# Pairing a minibinder with a strand edge of a DUF5615 protein

An exposed β-strand poses two chemical problems at once. Its backbone needs hydrogen-bond partners in the proper register, while the side chains around it need a complementary surface to replace the water they lose. The target here, a DUF5615 domain-containing protein from unclassified Halobacteriales, offers such a strand, flanked by aromatic rings, prolines and polar groups.

Target sequence: MQLSFLLDENVEADIARKLAREGHDVERVVEVDSLGVGTPDSEIRRYARETDRIIVSYGDHFADPDGNHAGVFYCPDQELSSFDVFRIITTVISRFDDRSSLPSVVYLSENWL

Starting minibinder, 76 residues: MKYKLKVITLDKNGIILLKFQTGGRSVLMPFKLEKIDDSKPEKIKKFASQFAKTPTNPKELEKIAEKFIKAIEKMN

Predicted complex (target, then binder):
Amino acid sequence: MQLSFLLDENVEADIARKLAREGHDVERVVEVDSLGVGTPDSEIRRYARETDRIIVSYGDHFADPDGNHAGVFYCPDQELSSFDVFRIITTVISRFDDRSSLPSVVYLSENWL
Amino acid sequence: MKYKLKVITLDKNGIILLKFQTGGRSVLMPFKLEKIDDSKPEKIKKFASQFAKTPTNPKELEKIAEKFIKAIEKMN
Repeated sequence: MQLSFLLDENVEADIARKLAREGHDVERVVEVDSLGVGTPDSEIRRYARETDRIIVSYGDHFADPDGNHAGVFYCPDQELSSFDVFRIITTVISRFDDRSSLPSVVYLSENWL
Repeated sequence: MKYKLKVITLDKNGIILLKFQTGGRSVLMPFKLEKIDDSKPEKIKKFASQFAKTPTNPKELEKIAEKFIKAIEKMN
């Protein structure tokens, strides 16, 4: 399954590269022309909705299930390595058949491994 | 708005996936139980259905999930 992602500003470029290598369509907030460092959460949510991108974030500010977004992978543990975060995301994806079956918010943690 | 708590998976490694669902919105959280060899999956799923929830933000769902995990660990 190929997904579209929007990585929040603090999510490592290495995670983006690994997901892109797996065939996913990956953008980083810091690299999108209409976004960038310091972009308000509401604009990031709007862009993610319009482009059908799952937000990947270490911050809980996107992880509201009632929030105005197209889906969030939320990683509360910032001490995980980028390789582990990548492997957790891959494991999550393997558990679902298609984009529409993904929950609105998925917590990323070592408990997936 | 009330979220229903469902246990999606309880595997032999002690990994339990908790899903909070209301309408088209849902949150999925993984936890690891310390002991699973005495677990009764049907009892745990039934217990989850008895949790009444009215969360307004994700931090409330986390607290509810943690209380649920502590309660099922005491079942052993």

All structures and changes in binding described here are computed predictions, not measurements.

In the starting model, the binder's third strand pairs with target Ser104, Val105 and Tyr107. One end lies by the target loop carrying Pro65, and the other reaches target Asn111 and Trp112. Each trial makes substitutions in the parent sequence, meaning the best design so far, and is judged against it.

## The paired strand and its flanking helix

Trial 1 makes Ser26Val. Binder Ser26 pairs through its backbone with target Ser104 and Val105, and its hydroxyl bonds to the backbone of that same target serine. The variant's predicted affinity decreases relative to the parent sequence. Valine keeps the pairing and rests against target Pro103, but this nonpolar contact apparently does not repay the lost hydroxyl bond.

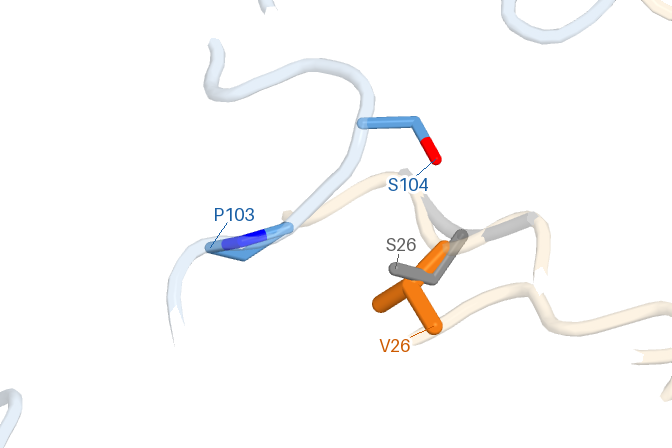
Ser26Val beside target Pro103 and Ser104, with the old side chain gray, the new one orange and target residues blue. Here and below, any dashes link polar atoms that lie close in one sampled model; the description keeps to bonds found in a majority of the models.

Trial 2 makes Glu62Tyr in the binder's second helix, where glutamate lies against target Tyr107 and hydrogen-bonds to it. When this substitution is introduced, predicted binding is essentially unchanged. Tyrosine keeps the packing without the hydrogen bond, so its broad ring may compensate. The parent sequence is retained.

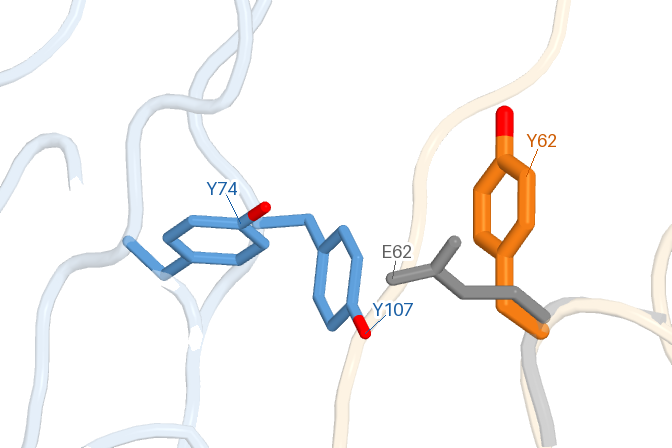
Glu62Tyr with target Tyr74 and Tyr107.

Trial 3, Ser26Asp + Pro30Ile, replaces the serine bonded to target Ser104 and a proline nestled against target Tyr107, Asn111 and Trp112. It yields a binder predicted to grip far less firmly, with no reliable bound arrangement. Aspartate cannot donate the hydroxyl's hydrogen bond, and isoleucine lacks proline's compact ring; either could be responsible.

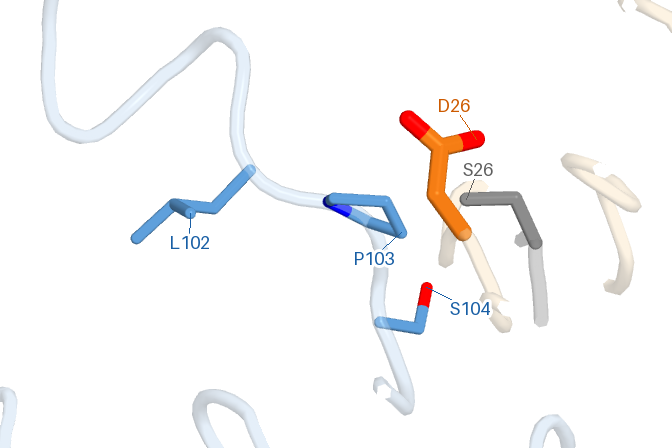
Ser26Asp laid onto the parent's pose, near target Leu102, Pro103 and Ser104.

Trial 4 makes Tyr3Glu + Leu28Gly. Binder Tyr3, in a loop, touches target Pro65, while Leu28 pairs with the target strand and packs against target Phe96, Pro103 and Trp112. Predicted affinity falls sharply, and the binder cannot be placed with confidence. Glycine would remove a central hydrophobic side chain and loosen the strand, although losing the tyrosine may also count.

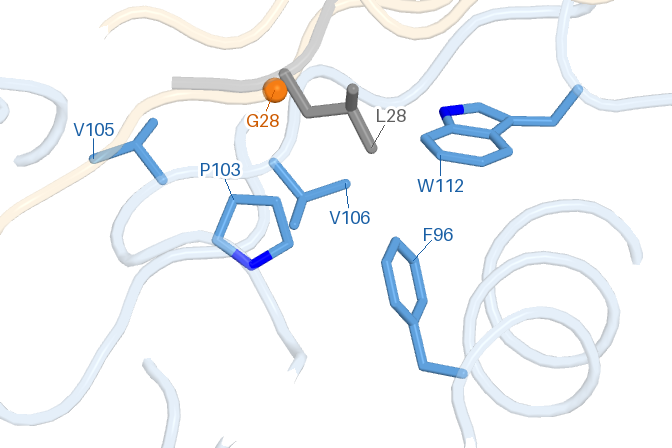
Leu28Gly among target Phe96, Pro103, Val105, Val106 and Trp112.

## The rim by target Asn111 and the strand by target Ser104

Trial 5 makes Ile15Leu in the binder's second strand, where isoleucine only grazes target Asn111. With this substitution, predicted binding improves, and the variant becomes the parent sequence. Leucine itself merely brushes target Arg95 and Asn111, but binder Lys32 now lies against target Asn111 and bonds to the backbone of target Leu113. The benefit may be indirect, with the shifted side-chain branch letting the neighboring strand settle.

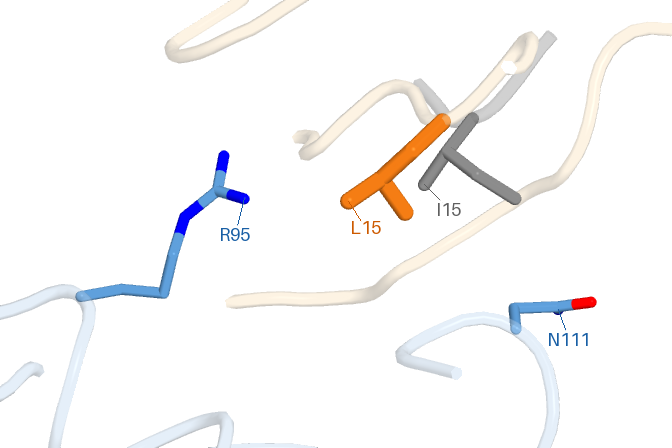
Ile15Leu with target Arg95 and Asn111.

Trial 6, Ser26Leu, again replaces the hydroxyl that bonds to target Ser104. It yields a binder expected to hold less firmly than the parent sequence. Like valine, leucine preserves the backbone pairing and reaches target Pro103. Two differently shaped hydrophobic residues thus fare alike, which points to the missing hydrogen bond.

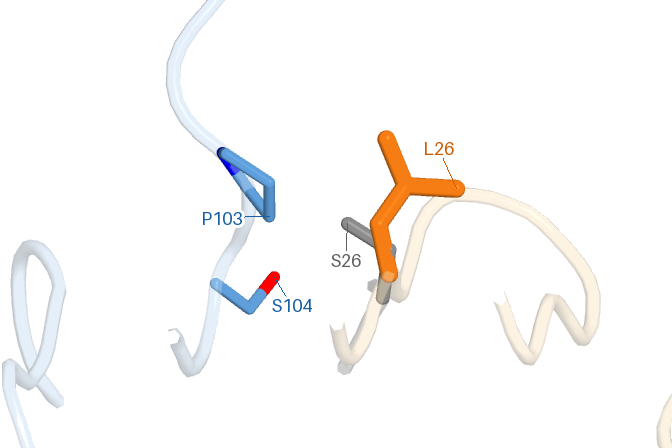
Ser26Leu with target Pro103 and Ser104.

Trial 7 makes Phe31Gln + Thr56Arg. Binder Phe31, on the third strand, skims target Asn111, and Thr56, in a loop, has no lasting target contact. Predicted affinity decreases. Glutamine skims the same residue and arginine finds no steady partner, so the contacts do not explain the loss.

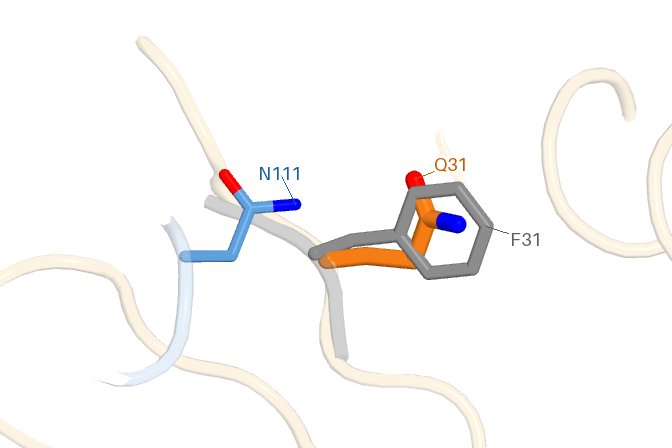
Phe31Gln beside target Asn111.

## From the target's Pro65 loop to its Trp112 patch

Trial 8, Arg25Tyr + Lys32Pro, alters both ends of the binder's third strand. Arginine rests on target Pro65, and lysine engages target Asn111 and Leu113. When the pair is introduced, predicted binding is greatly weakened. Tyrosine spreads over the target loop and strand, bonding to the backbone of target Asp64. However, proline loses the bond to target Leu113, and binder Val27 leaves target Pro65. Proline, lacking a backbone NH, may distort the strand here, though neither substitution is tested alone.

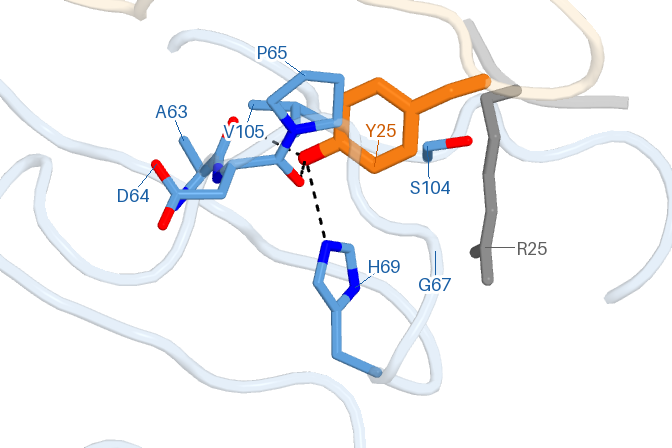
Arg25Tyr with target Asp64, Pro65, Gly67, Ser104 and Val105.

Trial 9, Pro30Tyr + Lys32Glu, replaces the proline seated against target Tyr107, Asn111 and Trp112, and the lysine bonded to target Leu113. The resulting binder is predicted to grip much less firmly. Tyrosine misses target Tyr107, glutamate hardly reaches target Asn111, and binder Ser26 loses its hydroxyl bond. The bulky ring may displace the strand, and glutamate cannot replace lysine as a hydrogen-bond donor.

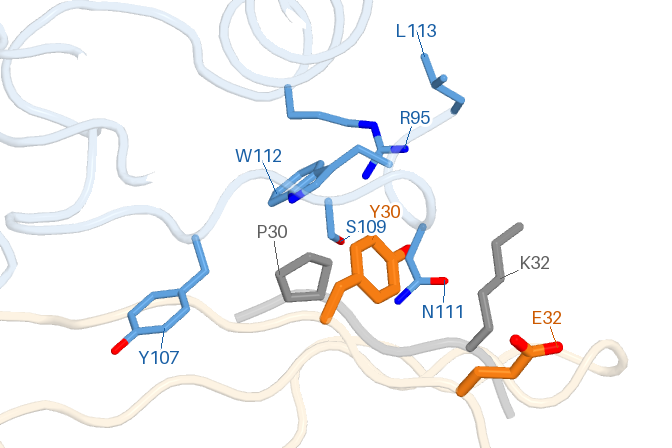
Pro30Tyr + Lys32Glu with target Tyr107, Asn111, Trp112 and Leu113.

Trial 10 makes Val27Glu + Phe31Trp. Binder Val27 sits among target Pro65, Val105 and Tyr107, whereas Phe31 has only glancing contact with target Asn111. Computed affinity drops steeply, and no dependable complex emerges. Burying a carboxylate in valine's largely nonpolar niche is a plausible cause, but the larger ring at position 31 could contribute.

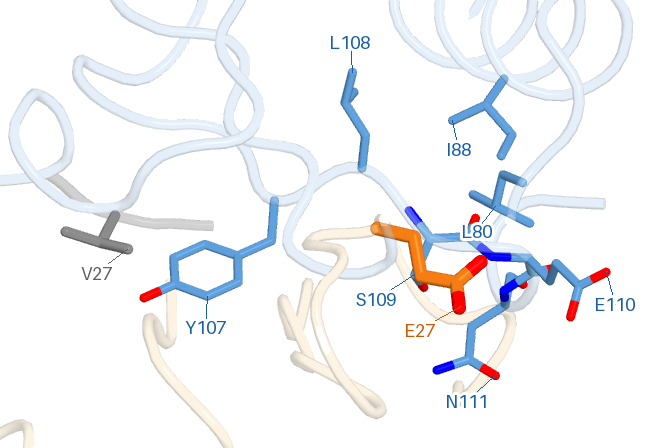
Val27Glu laid onto the parent's pose, with target residues including Tyr107, Leu108 and Ser109.

Trial 11 makes Leu17Trp + Phe31Gln, replacing a second-strand leucine that touches target Trp112 and the phenylalanine near target Asn111. With both in place, modelled binding is much weaker. The new tryptophan contacts target Arg95, Phe96 and Trp112, yet binder Lys32 loses its bond to target Leu113. The indole may crowd this corner, but Phe31Gln also appears in the weaker variant of trial 7.

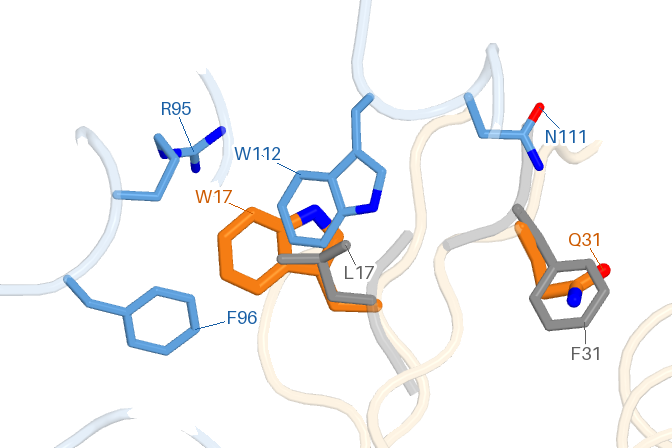
Leu17Trp + Phe31Gln with target Arg95, Phe96, Asn111 and Trp112.

Trial 12, Leu28Phe + Pro30Asp, changes two binder residues that share target Trp112; the leucine also meets target Phe96, Pro103 and Val106. It yields a far weaker predicted grip and no trustworthy placement. Phenylalanine may overfill the leucine's space, while aspartate would bring charge against aromatic rings.

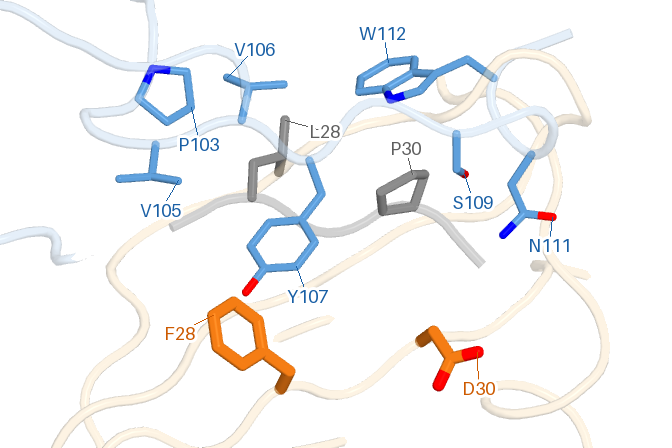
Leu28Phe + Pro30Asp laid onto the parent's pose, with target Pro103, Val106, Tyr107, Asn111 and Trp112.

Trial 13, Tyr3Lys + Ser26Ala, removes the ring on target Pro65 and the hydroxyl bonded to target Ser104. Predicted affinity is greatly decreased. Lysine makes no stable contact, and alanine retains only the backbone-to-backbone pairing. Binder Thr22 and Arg25 gain contacts with target Pro65 and Ser104, respectively, which apparently cannot offset these losses.

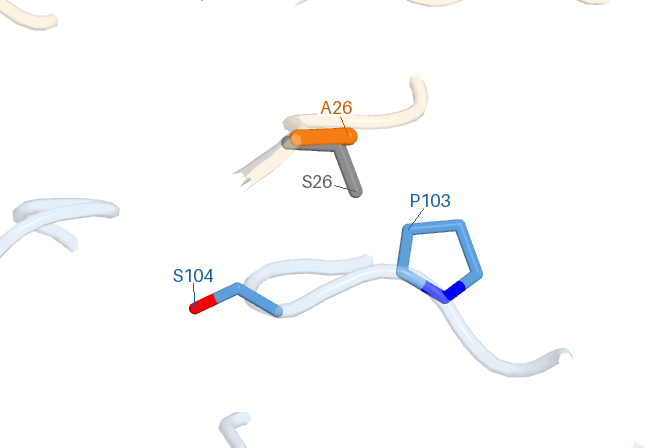
Ser26Ala with target Pro103 and Ser104.

## The flank around target Arg95 and Trp112

Trial 14 makes Thr9Ser + Lys40Ile. Binder Thr9, in the first strand, lightly touches target Arg95, and Lys40, in the first helix, has no persistent target contact. When the pair is introduced, predicted binding improves, and both substitutions join the parent sequence. Neither new residue adds a contact, but binder Leu15 now packs against target Trp112. A small adjustment of the binder's fold is possible, with no way to tell which substitution drives it.

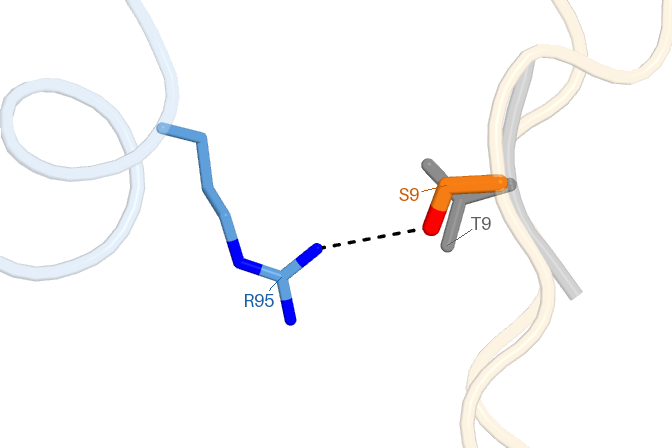
Thr9Ser beside target Arg95.

Trial 15, Lys32Arg + Thr56Arg, replaces the lysine engaging target Asn111 and Leu113 and the loop threonine that has no steady target partner. It yields a binder predicted to grip about as firmly, and is not carried forward. Binder Arg32 bonds to the backbones of both target residues, while Leu15 loses its packing against target Trp112, so the changes may cancel. The apparent tolerance of Thr56Arg also casts suspicion on Phe31Gln in trial 7.

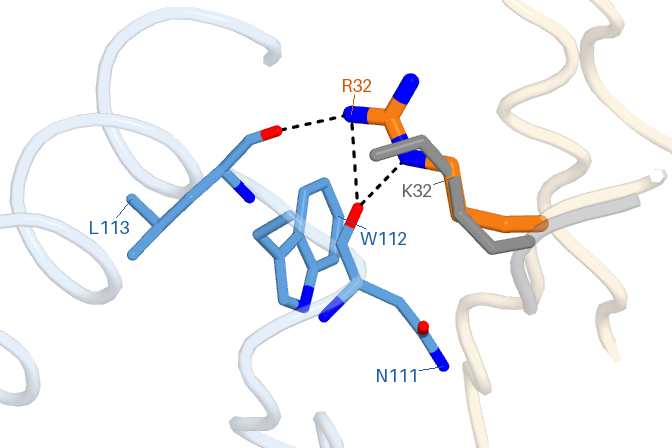
Lys32Arg with target Asn111, Trp112 and Leu113.

Trial 16, Leu17Val, shortens a binder side chain that lies against target Trp112. Predicted affinity decreases relative to the parent sequence. Valine still touches that ring, but binder Leu15 no longer packs there, and a salt bridge between binder Asp11 and target Arg95 disappears. Leucine's length probably helps position these neighbors.

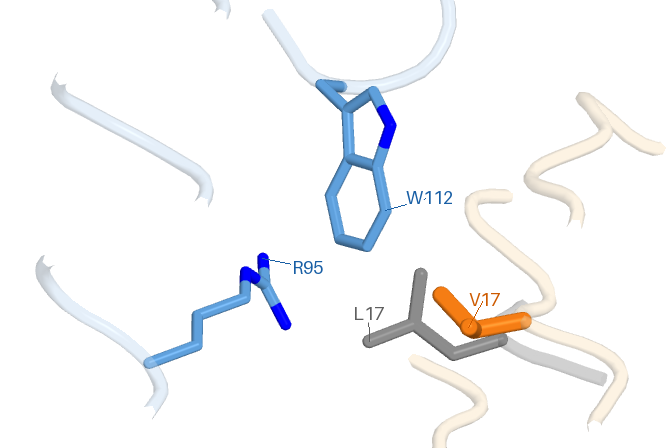
Leu17Val with target Arg95 and Trp112.

## The whole interface

The best design comes from trial 14 and carries Thr9Ser + Ile15Leu + Lys40Ile. Its predicted binding is far better than that of the starting design, and its interface is modelled with confidence. All three substitutions lie outside the pairing strand.

Final sequence: MKYKLKVISLDKNGLILLKFQTGGRSVLMPFKLEKIDDSIPEKIKKFASQFAKTPTNPKELEKIAEKFIKAIEKMN

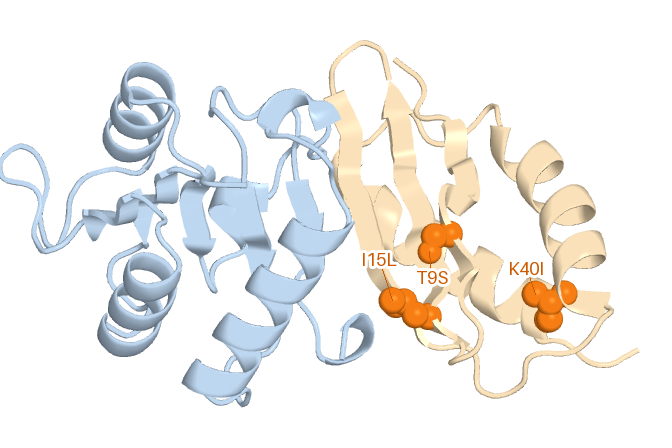
The final complex, with the target pale blue, the binder pale orange and side chains that differ from the start as orange spheres.

The predictions favor a binder strand that pairs with target Ser104, Val105 and Tyr107 through binder positions 26 and 28. The clearest side-chain preferences, supported by single substitutions, are a small hydrogen-bond donor, serine, at 26 and leucines at 15 and 17 beside target Trp112. Combined substitutions suggest, less certainly, keeping compact nonpolar Val27, Leu28 and Pro30 in the binder, along with Phe31 and with Tyr3 against target Pro65. Binder position 32 suits a long donor, lysine or arginine, that reaches the backbone of target Leu113, while position 62 accepts glutamate or tyrosine against target Tyr107.

The predictions disfavor hydrophobic replacements for binder Ser26 and shortening Leu17 to valine. They also disfavor variants that bring acidic residues, glycine, a new proline or larger rings into the pairing strand. Extra contacts from a bulky side chain are a poor guide here: the favored designs leave that strand intact and adjust the residues that support it.